# Fitting a nanobody to an acidic helical surface

Carboxylates are comfortable in water, and covering them costs energy unless they find new polar partners. Leucine and valine side chains generally prefer to be covered. The helical site considered here, on an acyl carrier protein from Actinomadura, puts both kinds of chemistry side by side, and a binder has to accommodate them together.

Target sequence: MDKNHVLSIVTKLIRREAPEITAPIPPAASFEALGVDSMTVMDIVTTVENELGIQIPDDELALLSTVEVLVDLALAELPAERPSTT

Starting nanobody (VHH), 114 residues: QVQLVESGGGLVQAEGSLRLSCLVSGDVFSTYALGWYRQAPGKQREFVARITSSGGALYADSVRGRFTISKDNSKKTLYLQMGSLQPEDTAVYYCRLYAYGSYWGQGTQVTVSS

Computed backbone of the complex, before any changes:
């Protein structure tokens, strides 16, 4: 699971929970600036955790501010990639 | 193998400044977010600052305005410029790579004397 894939998932979930957002979502955009309330952010986080099979620590979620931060936190919790051939 | 090595810690007087460095080995430096955490004696490790791969910075309230996170992709080095240091900033400072279950450095001690 690479960063672009995780970003795509997160963006899709944001649009699902906030369908009025039709323009591209900048990674640096805050959830507050996008108009996504805290309950909806938690739904997005829960769905991301379930889709990726991860659990983001609650203390890190308290610092969740932007779309890119959620992507970064998810990447930090994804297991090490299976060995690849070089 | 990815490794993170902090340096630049030391003893500094209150109101002083210090710059921490974190050298990241491997071809992952520019792809993922990087951050700084700190742990004072008897306390839990706490967030200090994070910089995204795109360069966006986020700071804990306790350090906003005094600390600046930055990185140099060509040197694969993460920095924390700490200014207006106070005794409560005394801690072991750790860098973190936000990838693959996270990688952490071994920490560097910062001690601020009054």
């Amino acid at each position: 699971m690479d960063k672009n894939h995780v970003l795509s998932i997160v963006t899709k979930l944001i649009r699902r929970e906030a369908p009025e957002i039709t323009a591209p979502i900048p990674p640096a955009a805050s959830f507050e600036a996008l108009g996504v309330d805290s309950m909806t952010v938690m739904d997005i986080v829960t769905t991301v955790e379930n889709e990726l099979g991860i659990q983001i620590p609650d203390d890190e979620l308290a610092l969740l501010s932007t779309v890119e931060v959620l992507v970064d936190l998810a990447l930090a919790e994804l297991p090490a990639e299976r060995p690849s051939t070089t | 193998q990815v490794q993170l090595v902090e340096s630049g810690g030391g003893l500094v007087q209150a109101e002083g400044s210090l710059r921490l460095s974190c050298l990241v080995s491997g071809d992952v430096f520019s792809t993922y977010a990087l951050g700084w955490y700190r742990q004072a004696p008897g306390k839990q490790r706490e967030f200090v600052a994070r910089i995204t791969s795109s360069g966006g910075a986020l700071y804990a309230d306790s350090v906003r305005g005094r600390f600046t996170i930055s990185k140099d992709n060509s040197k694969k080095t993460l920095y924390l410029q700490m200014g207006s240091l106070q005794p409560e900033d005394t801690a072991v400072y750790y860098c973190r790579l936000y990838a693959y279950g996270s990688y952490w450095g071994q920490g560097t001690q910062v001690t601020v004397s009054s």

All structures and binding effects described here are computed, not measured.

Initially, the nanobody's first binding loop, CDR1, meets target K3, D72 and L75. CDR2 hydrogen bonds to target K3 and E68, while CDR3 reaches target E60 and the stretch from D72 to A80. Each variant is built from, and compared with, the best design so far, and only improvements are carried forward.

## 1. Positions 53 and 101

Combining S to Y at position 53 with G to Y at position 101 is predicted to be severely damaging. Binder S53 originally hydrogen bonds to target K3 and E68, and binder G101 pairs backbones with target L78. The variant has no reliable binding geometry. Either ring might crowd the interface, but their effects cannot be separated.

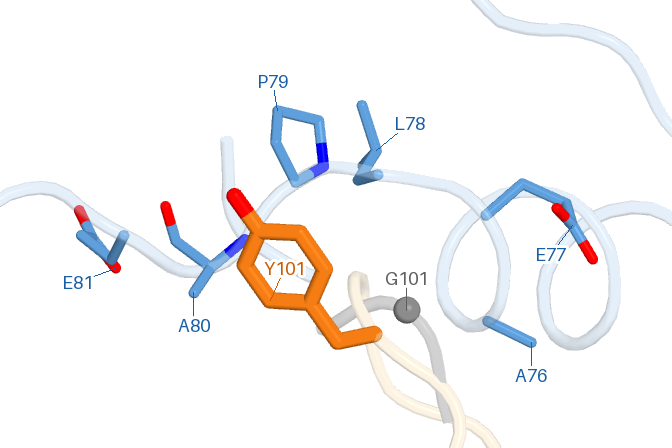
G to Y at position 101, overlaid on the earlier pose, with the old residue gray, the new one orange and target A76 through E81 blue. Dashes in these pictures mark polar contacts in a single prediction; the text follows the consensus of the predictions, so the two can differ.

## 2. Position 98

Y to W at position 98 is expected to reduce affinity. The tyrosine rests against target D72 and A76. With tryptophan, the nanobody cannot be placed with confidence, leaving the cause unclear.

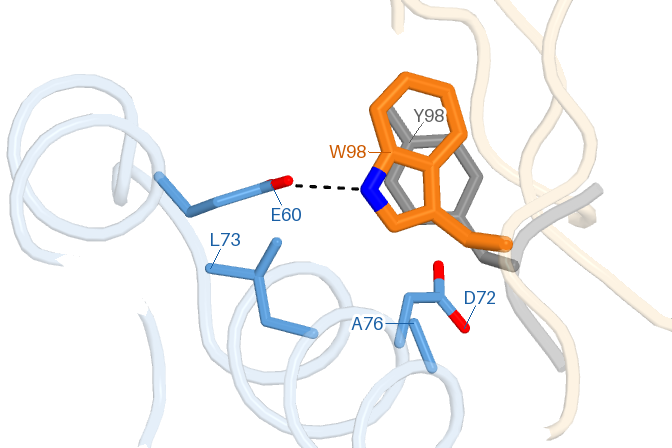
Y to W at position 98, near target E60, D72, L73 and A76.

## 3. Position 32

Y to F at position 32 is predicted to be tolerated, without benefit. Both rings lie against target L75, suggesting that the hydroxyl matters little. Elsewhere, binder R96 loses its salt bridge to target E77. Tyrosine stays.

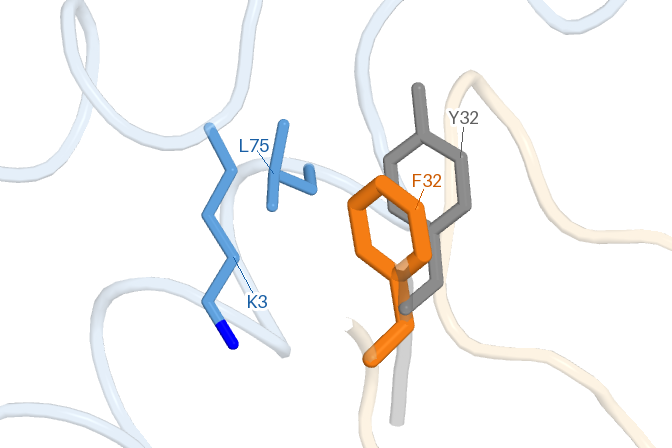
Y to F at position 32, beside target K3 and L75.

## 4. Position 100

Y to P at position 100 is computed to be favorable. Tyrosine makes a backbone hydrogen bond with target L75 and touches A80, whereas proline, which lacks a backbone NH, sets its nonpolar ring against target L75 and L78. Binder R50 gains a salt bridge to target E60, while binder S102 loses its hydrogen bonds to target A76. Leucine packing and a stiffer loop may outweigh the lost bonds. P100 is carried forward.

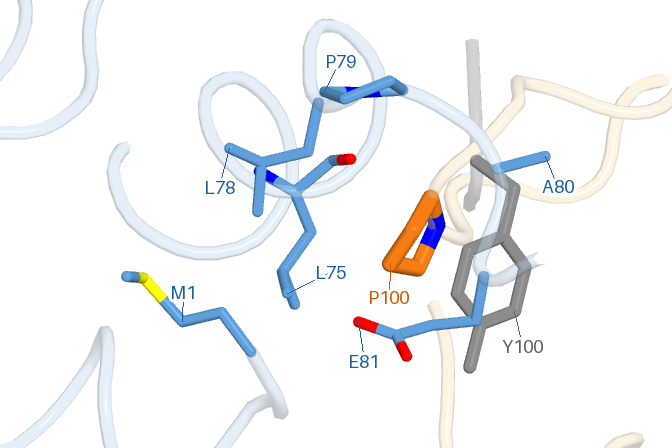
Y to P at position 100, with target L75, L78 and A80.

## 5. Position 33

With A to R at position 33, the variant is expected to be a much weaker binder. Alanine sits against target D72, and although arginine offers a complementary charge, no dependable pose emerges. A bulky charged group may be hard to bury here.

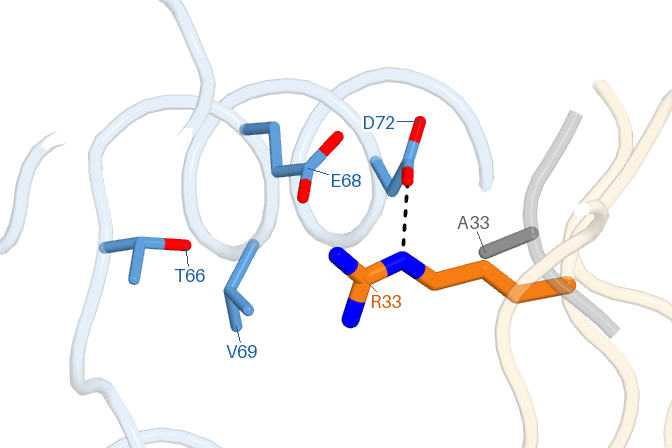
A to R at position 33, near target T66, E68, V69 and D72.

## 6. Position 102

S to N at position 102 leaves predicted affinity about the same. Both residues only graze target A76, so the amide appears to add nothing, and serine stays.

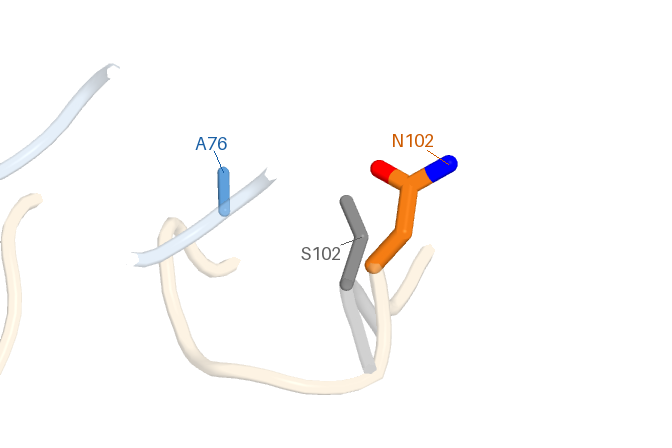
S to N at position 102, beside target A76.

## 7. Position 31

T to I at position 31 is computed to be neutral. Either residue hydrogen bonds to target K3 through its own backbone, which probably explains the indifference to the side chain. Threonine is retained.

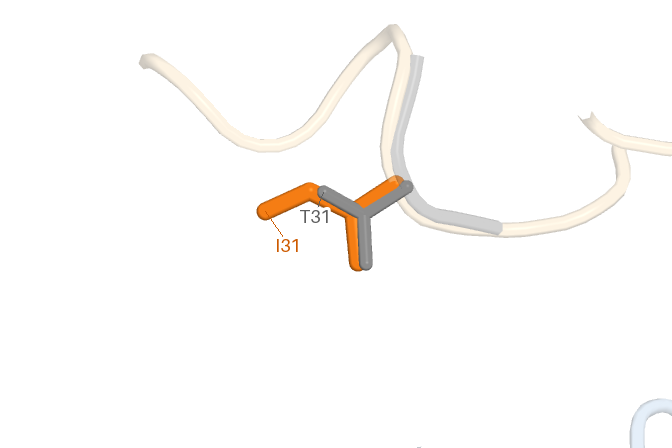
T to I at position 31, with no target residue near enough to draw.

## 8. Position 102

The variant with S to T at position 102 ranks about level with the best design so far. Serine hardly reaches target A76, while threonine hydrogen bonds to its backbone. That bond may simply replace one with water, and the substitution is not kept.

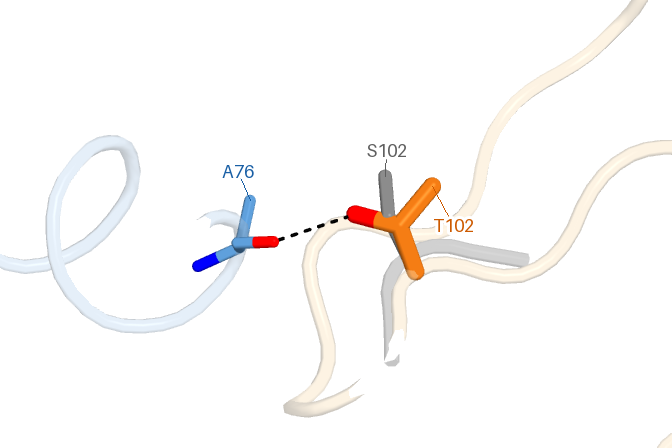
S to T at position 102, next to target A76.

## 9. Position 33

A to I at position 33 is computed to be unfavorable. Alanine's contact with target D72 gives way to an uncertain binding arrangement. Isoleucine branches right beside the backbone, where there may be little room.

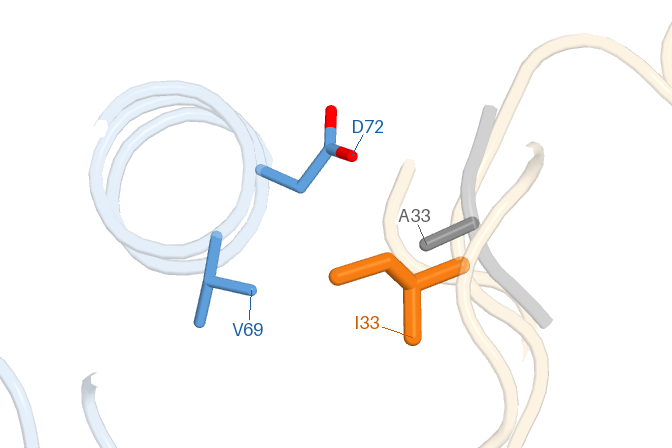
A to I at position 33, facing target V69 and D72.

## 10. Position 33

A to M at position 33 is expected to enhance affinity. Methionine keeps the contact with target D72, adds a backbone hydrogen bond to it, and reaches the nonpolar target residues V69 and L73. Binder R50 also gains a hydrogen bond to the backbone of target L63. A flexible chain, without isoleucine's branch or arginine's charge, plausibly threads into this hydrophobic patch. M33 joins P100.

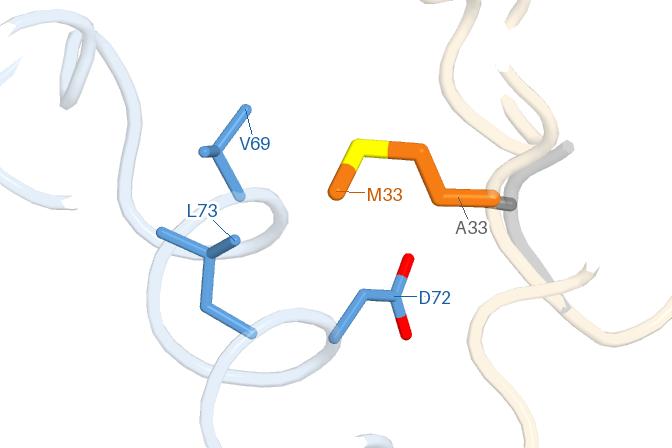
A to M at position 33, among target V69, D72 and L73.

## 11. Position 96

R to L at position 96 is predicted to be damaging. Arginine forms salt bridges with target E60 and E77, but leucine finds no lasting contact. Binder S102 regains a hydrogen bond to the backbone of target A76, apparently too little to replace the charge pairing.

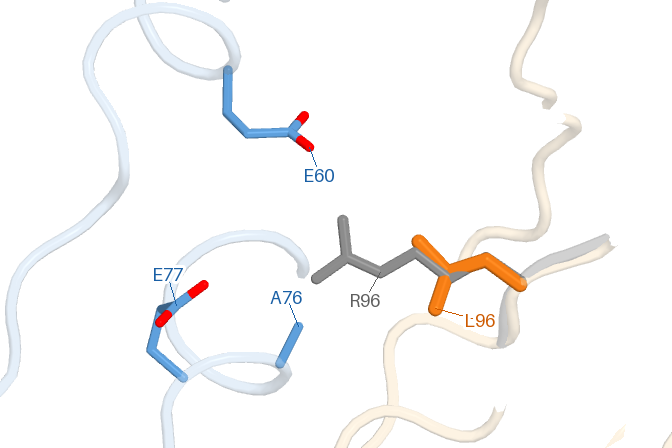
R to L at position 96, with target E60, A76 and E77.

## 12. Position 53

With S to T at position 53, the design ranks worse. In the best design so far, serine hydrogen bonds to target K3, whereas threonine bonds to target E68. The added methyl may steer the hydroxyl into a less useful orientation.

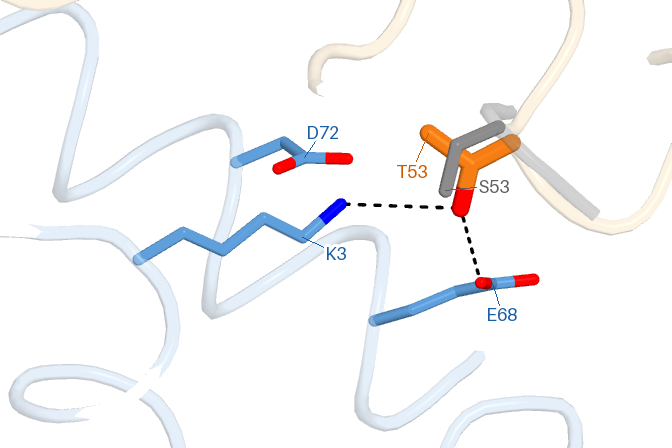
S to T at position 53, near target K3, E68 and D72.

## 13. Positions 98 and 103

Together, Y to R at position 98 and Y to H at position 103 are expected to reduce affinity sharply. Binder Y98 lies across target D72, L73 and A76, while binder Y103 only brushes target A80. The variant yields no trustworthy pose. Lost aromatic packing at position 98 is a plausible cause, though neither substitution is tested alone.

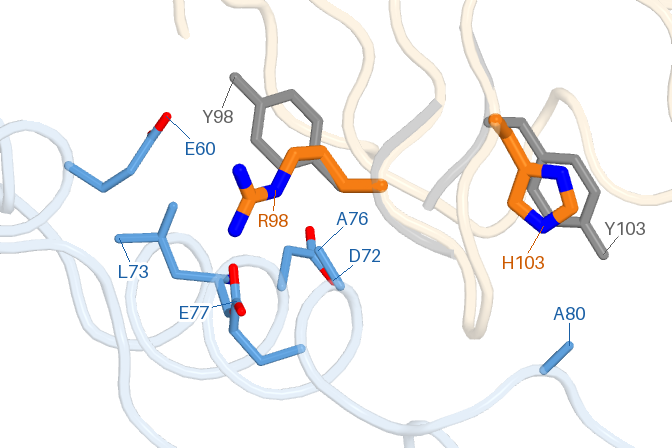
Y to R at position 98 and Y to H at position 103, overlaid on the earlier pose near target D72, L73, A76 and A80.

## 14. Position 98

Y to W at position 98, now alongside M33 and P100, is predicted to be advantageous. The larger ring keeps tyrosine's contacts with target D72, L73 and A76 and extends to L63. Binder T31 gains packing against target K3, and binder R50 a hydrogen bond to target S65, while binder R96 loses its salt bridge to target E77.

The same substitution ranks worse in variant 2, so M33, P100 or both may position the interface to accept the indole. W98 is carried forward.

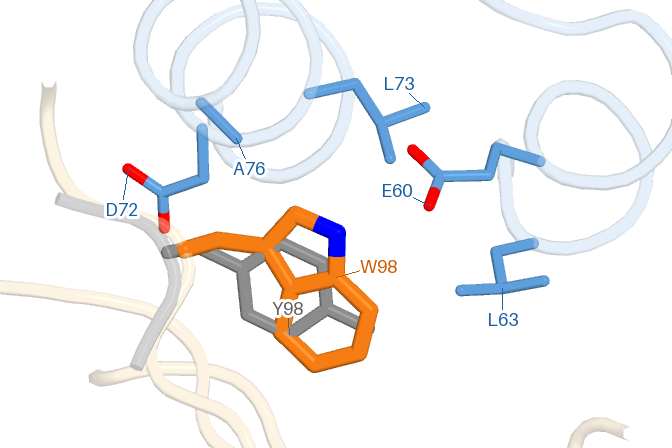
Y to W at position 98, with target E60, L63, D72, L73 and A76.

## 15. Position 100

The variant with P to L at position 100 is expected to be a weaker binder. Proline now touches target L75, and leucine reaches both L75 and L78, but binder M33 loses contact with target L73. Proline's advantage over leucine and tyrosine may therefore lie in shaping the loop.

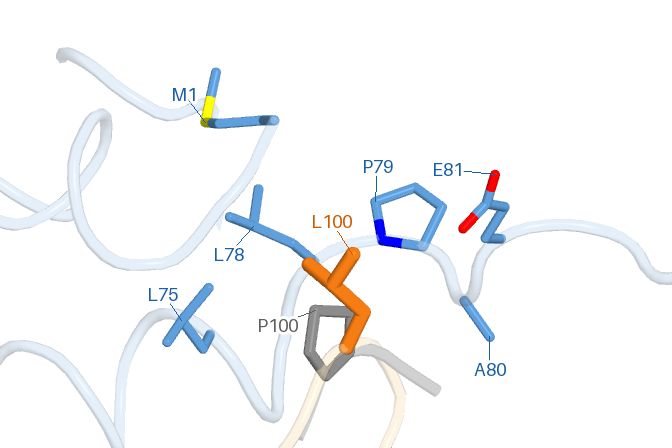
P to L at position 100, near target L75, L78 and A80.

## 16. Positions 50 and 58

Pairing R to Y at position 50 with L to V at position 58 is computed to be favorable. Like arginine, tyrosine hydrogen bonds to target S65 and the L63 backbone, but it also covers target L63 and V69. Valine gives up leucine's contact with target L63 and just skims S65, and binder T31 loses its packing against target K3. The tyrosine's mix of polar and nonpolar contacts may help, but neither substitution can be credited alone. Both are kept.

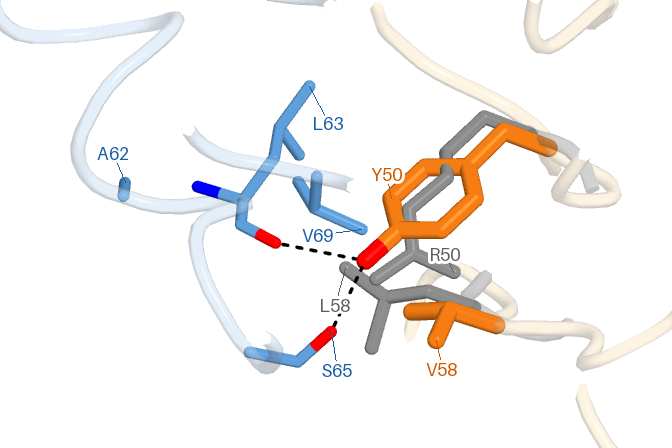
R to Y at position 50 and L to V at position 58, beside target A62, L63, S65 and V69.

## What this target wants

The best design overall is variant 16, which carries M33, Y50, V58, W98 and P100. It ranks far better than the start, and its interface is predicted with confidence.

Final sequence: QVQLVESGGGLVQAEGSLRLSCLVSGDVFSTYMLGWYRQAPGKQREFVAYITSSGGAVYADSVRGRFTISKDNSKKTLYLQMGSLQPEDTAVYYCRLWAPGSYWGQGTQVTVSS

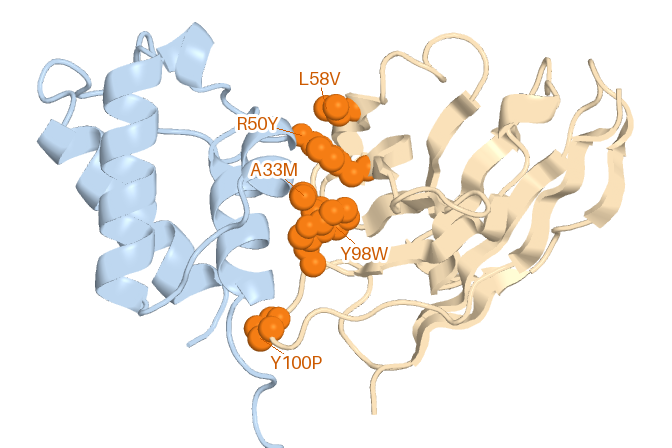
The final complex, with the target pale blue, the binder pale orange and side chains that differ from the start as orange spheres.

The predictions favor covering the target's nonpolar patch at L63, V69 and L73 with a flexible, uncharged methionine at binder position 33, tryptophan at 98 once M33 and P100 are present, and tyrosine at 50, tested only with valine at 58. Beside target L75, they favor proline at binder position 100 and accept tyrosine or phenylalanine at 32.

Around that packing, they favor polar partners for the charges: arginine at binder position 96 for target E60, and the small hydroxyl side chains of binder T52, S53 and S54 for target E68, with S53 also reaching target K3.

They disfavor isoleucine or arginine at binder position 33, threonine at 53, and leucine at 96 or 100. They also weigh heavily against tyrosines at 53 and 101 together, and against arginine at 98 combined with histidine at 103.